Student: The target is a DUF1934 domain-containing protein from Bacillota, with this sequence: MKIPIDIKIDSERIYSELGFRNGEEVPAPETSSMRFNGFMKKTKQGIQVEYSEIGESGKKSSVTTINTFGDNRIVSVNRIGQLNSHMVFEEGKCHTCIYDTGFFPMHLRVCTKGLTNNLSLQGGKIDIDYSVEIVGNLAEKNKLSVSVSPDKSIIIS

The starting design is a 65-residue minibinder: PIEKLPKYIQRLIEKYGLTDEQIEQVFDLYMKMADEIEKNEESDEDIHQLGLGLMYITEKLAEEN

Modelled complex:
């Protein structure tokens, strides 16, 4: 049922600044690239990808679950850890996401400018171009890329 | 003290003219959230979410003005 996978997460974040000084501090995007091992399975509505982050102590710090829906048109990303988040991406749409910080719930408005998703049980890639608004103000713009490959090392190893 | 907050939060505080009482609320929350992240495990995503949370609270307090 579950297919072991290698997952690469690439992100590019451009923070919206409210400063009065032009271009100060963050004119360039902040980038990240991380790799995880996880599992993928078929669901009634699409495909589910799941992976965990492990902290320095060996303690599981978070679990991320990515689900596809509507013939790959809708993607949800749920992260459970110290901070919990649930994001829904649908091209050309905005969704209100409620995040639980452990101290207070907050509302984020997530607007998806572009989404391409060819994920199948053979692997694939999800690319999402979206913005995050808080209290009616643009907080950041993100480009997220999720690359999924079946883990061939299990057979060889 | 405002100078211990992240610079982007300092700018929001100045922009909206938060009162000393409101600044103390933002600082108290910052310290609580940062302490919890330090105790459990730091990650870039946790630090990012803290920043969004601080922006949210700062903007909500500004609405009271």

What does the site look like?

Tutor: Every structure and outcome here is a computed prediction, and none is a laboratory measurement. The binder lays its third helix across the target's strands and loops. One part of that surface is hydrophobic, with Phe103, Phe104, Met106, Ile134 and Val135. Another is polar, with Arg13, Arg79, Gln82 and Glu140. The binder's second helix lies against target Phe103, and its first reaches toward target Glu17 and Leu18.

Student: Let's call the best design so far the parent and compare each variant with it. What does arginine in place of Glu36, in the binder's second helix, do?

Tutor: It is predicted to bind far more tightly. Glutamate rests against target Phe103. Arginine keeps that contact and adds hydrogen bonds to the backbone of target Gln82 and Thr101, although binder Asn40 stops packing against Gln82. The likely advantage is that arginine's long side chain can donate hydrogen bonds to backbone carbonyls, which a carboxylate cannot do. This variant becomes the parent.

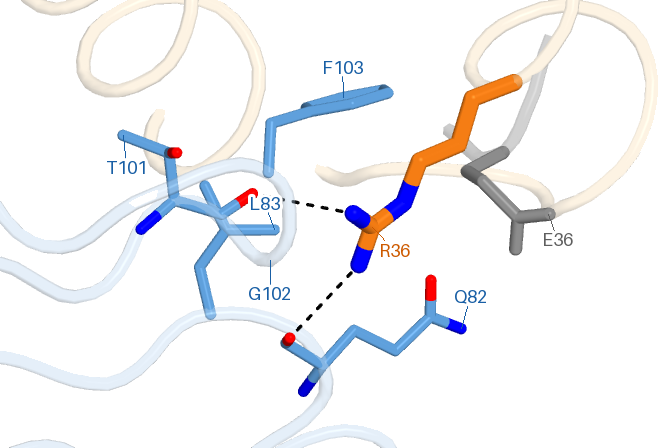
Arginine (orange) in place of binder Glu36 (gray), with target residues including Gln82, Thr101 and Phe103 in blue. The close-ups each come from a single predicted structure, whose polar contacts are dashed; the description keeps to bonds found in a majority of the models.

Student: What about glutamate in place of Tyr56, in the third helix?

Tutor: Predicted affinity decreases sharply, so tyrosine stays. Its ring lies among target Phe104, Met106, Ile134 and Val135. Glutamate still reaches Met106 and Ile134 and hydrogen-bonds to the backbone of target His107, but loses Phe104 and Val135. That bond probably cannot repay the cost of removing a broad ring and bringing a charge into a greasy patch.

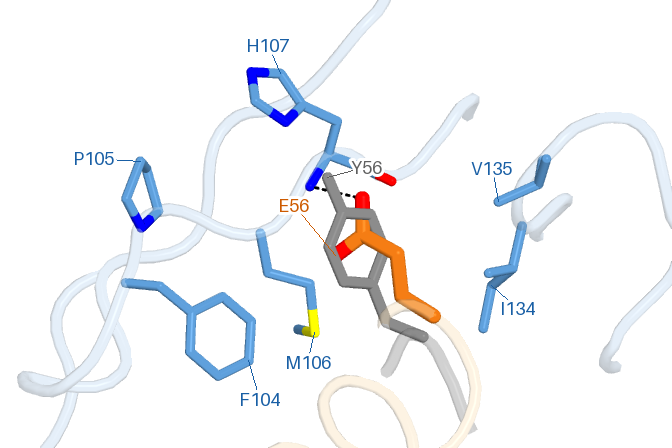
Glutamate in place of binder Tyr56, with target Phe104, Met106, His107, Ile134 and Val135.

Student: And arginine in place of Lys15, in the first helix?

Tutor: The mutation is predicted to be tolerated, with no clear gain. Lysine has no consistent partner, whereas arginine touches target Leu18. Elsewhere, binder His48 loses its hydrogen bond to target Arg13. These changes may offset each other or may both be minor. The parent is unchanged.

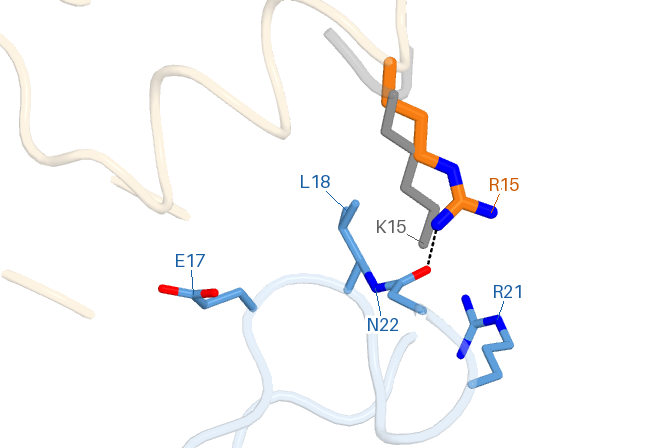
Arginine in place of binder Lys15, near target Glu17, Leu18 and Arg21.

Student: How does lysine in place of His48, in the third helix, fare?

Tutor: It is predicted to be severely damaging. Histidine hydrogen-bonds to target Arg13 and Glu140 while packing against Arg13 and Tyr15. The lysine variant cannot be placed reliably on the target, so its contacts are unknown. A histidine ring can both donate and accept hydrogen bonds, which plausibly suits partners of opposite charge, while lysine might repel Arg13. His48 is kept.

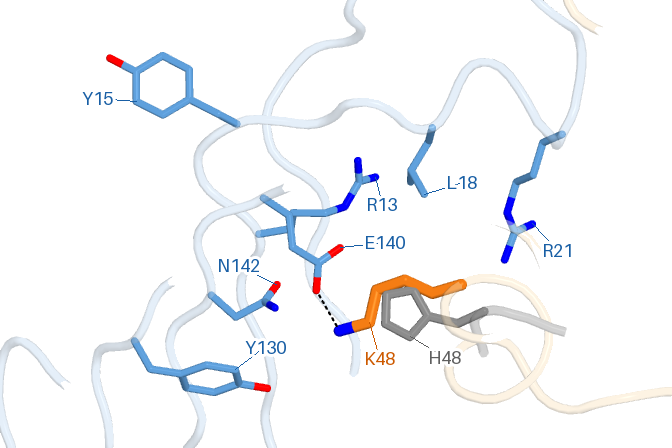
Lysine in place of binder His48, with target Arg13, Tyr15 and Glu140.

Student: What happens with methionine in place of Gly53, in the same helix?

Tutor: Predicted affinity hardly moves. Glycine only grazes target Thr101, Phe104 and Met106, while methionine packs against these and Phe103. However, binder Met33 loses its contact with Phe103, so the new packing may partly replace existing packing. There seems to be room for a larger residue, but the parent keeps glycine.

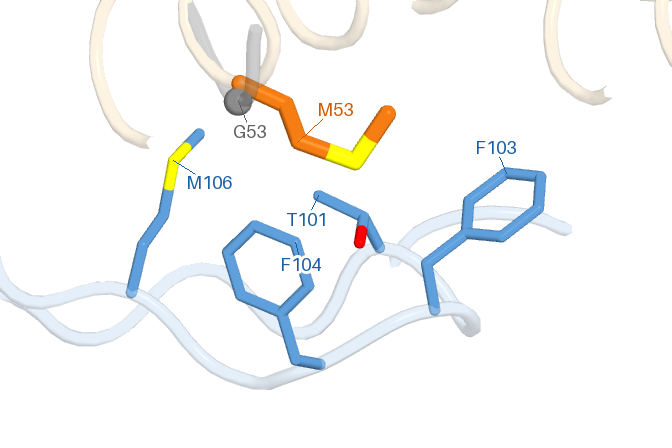
Methionine in place of binder Gly53, with target Thr101, Phe103, Phe104 and Met106.

Student: What about lysine in place of Glu42, in the loop before the third helix?

Tutor: This variant is expected to be a weaker binder and is set aside. Glutamate lies against target Gln82, but lysine gives that up and merely brushes target Ser61. The surroundings shift too: binder Met33, Ile37 and Asn40 gain contacts, while Leu50 loses packing and His48 loses a hydrogen bond. Leaving Gln82 may contribute, though the cause is hard to separate from those shifts.

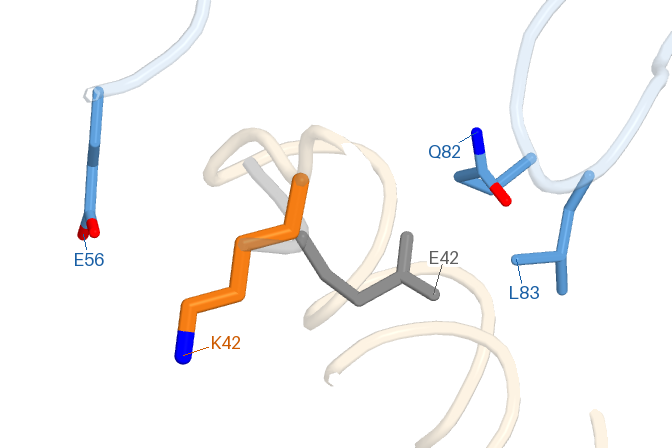
Lysine in place of binder Glu42, near target Glu56, Gln82 and Leu83.

Student: And isoleucine in place of Lys32, in the second helix?

Tutor: That is predicted to impair binding, so lysine remains. Both side chains rest against target Phe103, and the contacts do not explain the difference. An aromatic neighbor is no guarantee that a more hydrophobic residue will help.

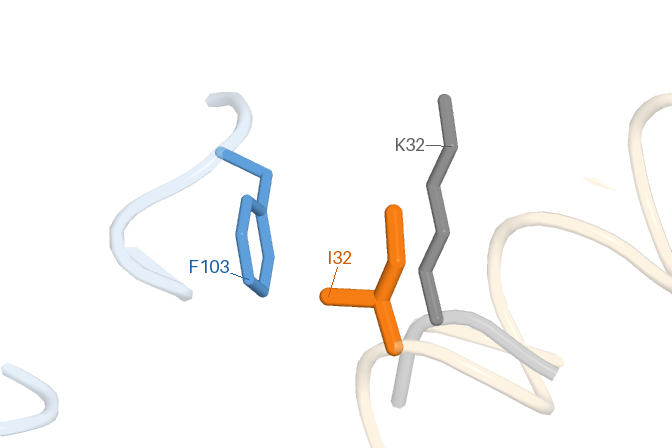
Isoleucine in place of binder Lys32, beside target Phe103.

Student: What does lysine in place of Glu59, in the third helix, do?

Tutor: It is predicted to bind about as well as the parent, and is not carried forward. Glutamate touches target Val135 and Asn137 and hydrogen-bonds to the latter. Lysine keeps only Val135, and binder Met55 loses target Ile134. This suggests that neither the negative charge nor that hydrogen bond contributes much.

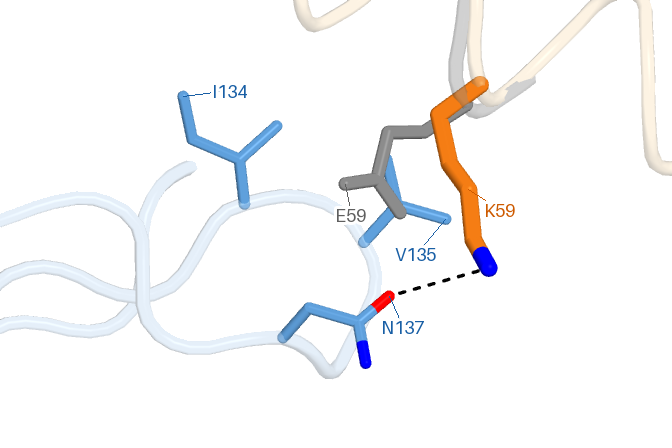
Lysine in place of binder Glu59, with target Ile134, Val135 and Asn137.

Student: How about leucine in place of Tyr8, in the first helix?

Tutor: The predicted effect is neutral. Tyrosine skims target Glu17 and Phe20, whereas leucine settles against target Leu18. The pairing is chemically reasonable but apparently adds little, and tyrosine stays.

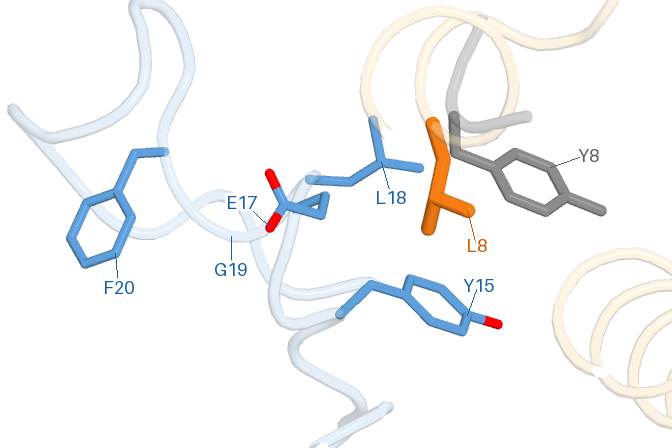
Leucine in place of binder Tyr8, near target Glu17, Leu18 and Phe20.

Student: And isoleucine in place of Leu52, in the third helix?

Tutor: This is predicted to be tolerated, without improving on the parent. Leucine contacts target Ile134, while isoleucine meets target Met106 and Leu108, and binder Glu59 picks up Ile134. Trading one set of hydrophobic neighbors for another seems an even exchange. Leucine is retained.

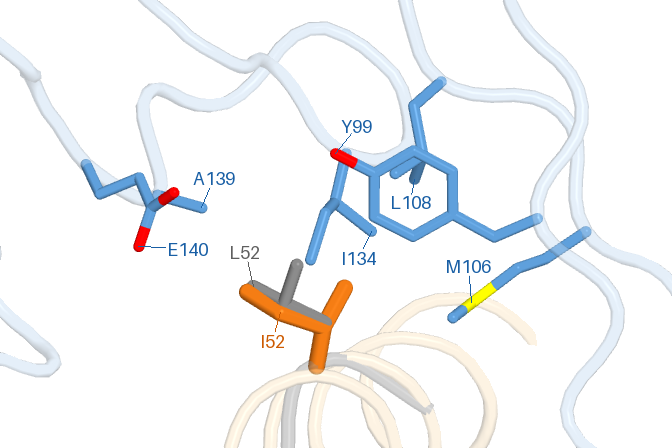
Isoleucine in place of binder Leu52, with target Met106, Leu108 and Ile134.

Student: What comes of histidine in place of Leu12, in the first helix?

Tutor: The variant is predicted to bind more weakly and is dropped. In the parent, leucine packs against target Glu17. Histidine hydrogen-bonds to it instead, while target Ile134 loses binder Leu52 and gains binder Glu59. A hydrogen bond has to compete with water, so it may be worth less here than the nonpolar packing it replaces.

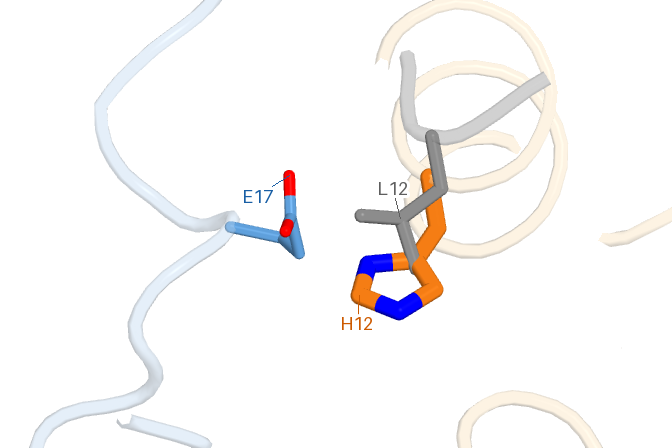
Histidine in place of binder Leu12, beside target Glu17.

Student: What about arginine in place of Tyr8?

Tutor: Predicted binding is essentially unchanged, and the parent stands. Arginine exchanges tyrosine's glancing contacts for packing against target Tyr15, and binder Leu12 gains target Leu18. With aromatic, aliphatic and charged residues faring alike, position 8 appears permissive.

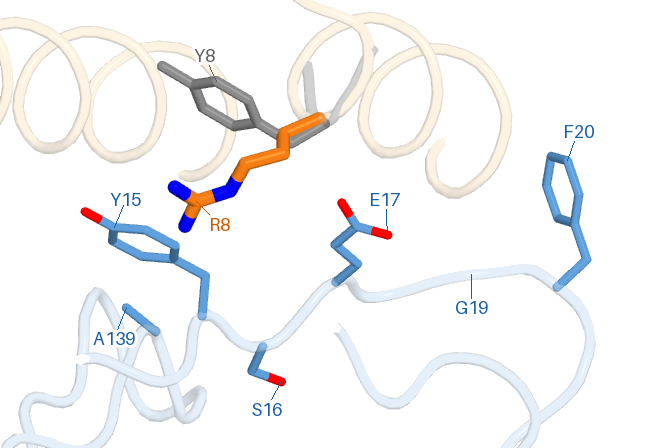
Arginine in place of binder Tyr8, near target Tyr15, Glu17 and Phe20.

Student: And leucine in place of Glu59?

Tutor: Predicted affinity increases. Leucine gives up the hydrogen bond to target Asn137, but still packs against it and Val135 and adds target Ile134. Binder Leu12 also gains target Leu18. Since glutamate and lysine fare alike here, the benefit probably comes from laying a nonpolar side chain against the hydrophobic patch. Leu59 joins Arg36 in the parent.

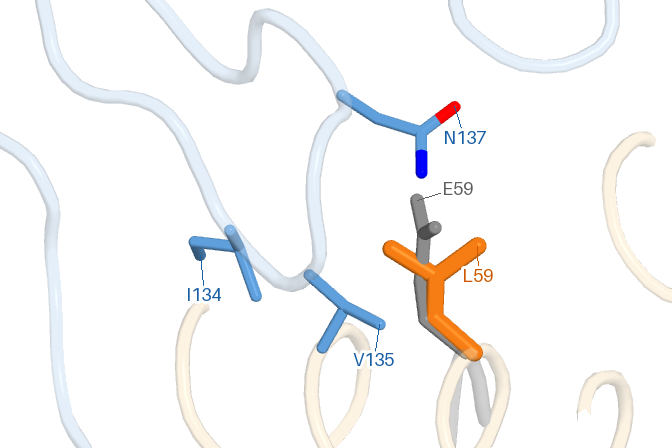
Leucine in place of binder Glu59, with target Ile134, Val135 and Asn137.

Student: How does glutamate in place of Leu52 fare?

Tutor: It is expected to be a much weaker binder. In the current parent, leucine sits against target Tyr99 and Ile134. With glutamate, no dependable arrangement of the complex emerges, so there are no new contacts to interpret. Burying a carboxylate among these side chains is presumably costly, which fits with nonpolar isoleucine being tolerated. Leu52 stays.

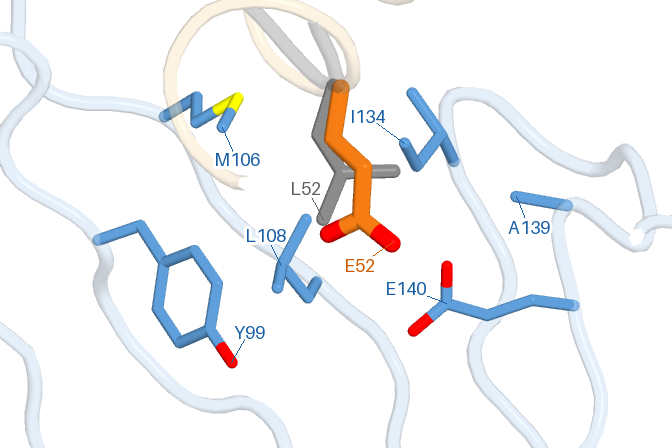
Glutamate in place of binder Leu52, laid onto the parent's pose, with target Tyr99, Met106 and Ile134.

Student: What about isoleucine in place of Leu50, also in the third helix?

Tutor: It makes little difference to predicted affinity. Leucine touches target Leu83 and Phe103, and isoleucine keeps only Leu83. Binder Arg36 loses its bond to the backbone of target Thr101, while binder Leu52 gains target Met106. The interface seems to absorb these adjustments, and the parent keeps leucine.

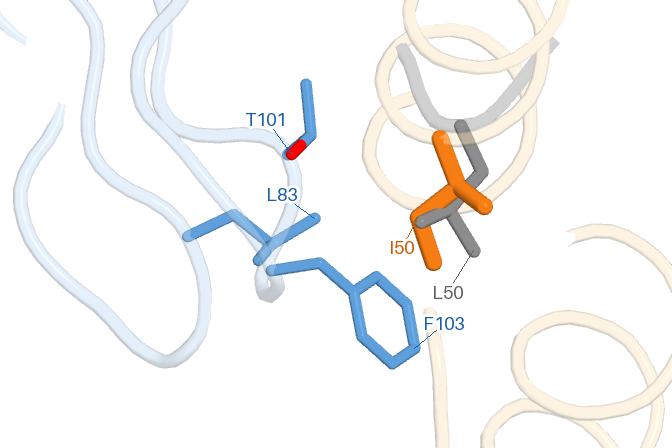
Isoleucine in place of binder Leu50, with target Leu83, Thr101 and Phe103.

Student: What does leucine in place of Glu42 do?

Tutor: This mutation is predicted to be advantageous. In this parent, glutamate makes only faint contact with target Gln82. Leucine packs against it, and binder Leu52 gains target Met106. Glutamine has a hydrocarbon stem that can accept such packing. Because lysine also removes the negative charge yet is predicted to do harm, contact with Gln82 is a likelier explanation than loss of the acid alone. Leu42 is carried forward.

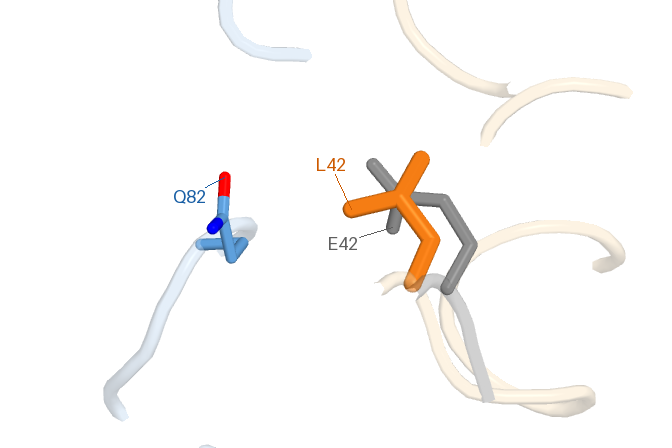
Leucine in place of binder Glu42, beside target Gln82.

Student: And glutamine in place of Glu63, near the end of the third helix?

Tutor: No real change in binding is expected. Both residues lie against target Val135, so the charge seems unimportant here. Glutamate remains.

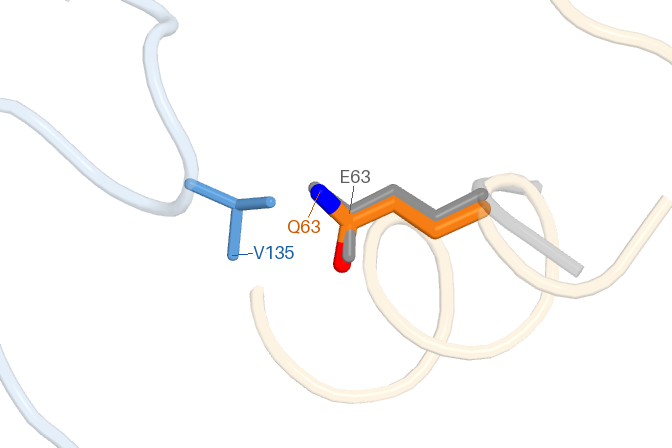
Glutamine in place of binder Glu63, beside target Val135.

Student: Which design comes out best overall?

Tutor: The one with arginine in place of Glu36 and leucine in place of both Glu42 and Glu59. It is predicted to bind far more tightly than the starting design, and its interface is modelled with confidence.

Its sequence is: PIEKLPKYIQRLIEKYGLTDEQIEQVFDLYMKMADRIEKNELSDEDIHQLGLGLMYITLKLAEEN

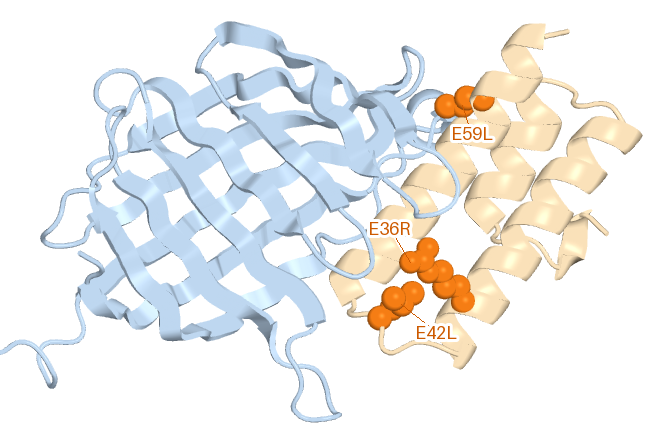
The final complex, with the target pale blue, the binder pale orange and the side chains that differ from the start as orange spheres.

Student: So what does this target want from a binder?

Tutor: The predictions favor a third helix that is nonpolar where it meets target Tyr99, Phe104, Met106, Ile134 and Val135. That means leucine or isoleucine at binder position 52, tyrosine at 56 and leucine at 59. At the polar end, they favor binder His48 bridging target Arg13 and Glu140. Binder Glu45 and Asp46 form salt bridges with target Arg13 and Arg79 respectively, though no variant tests them.

Around that helix, the favored binder has arginine at 36 to reach the target's backbone and leucine at 42 against target Gln82, and it keeps Leu12 and Lys32. Binder positions 8, 15, 50, 53 and 63 accept the substitutions tried without predicted benefit, even where contacts are added.

The predictions argue most strongly against glutamate at binder position 52 or 56 and lysine at 48. They also disfavor histidine at 12, isoleucine at 32 and lysine at 42.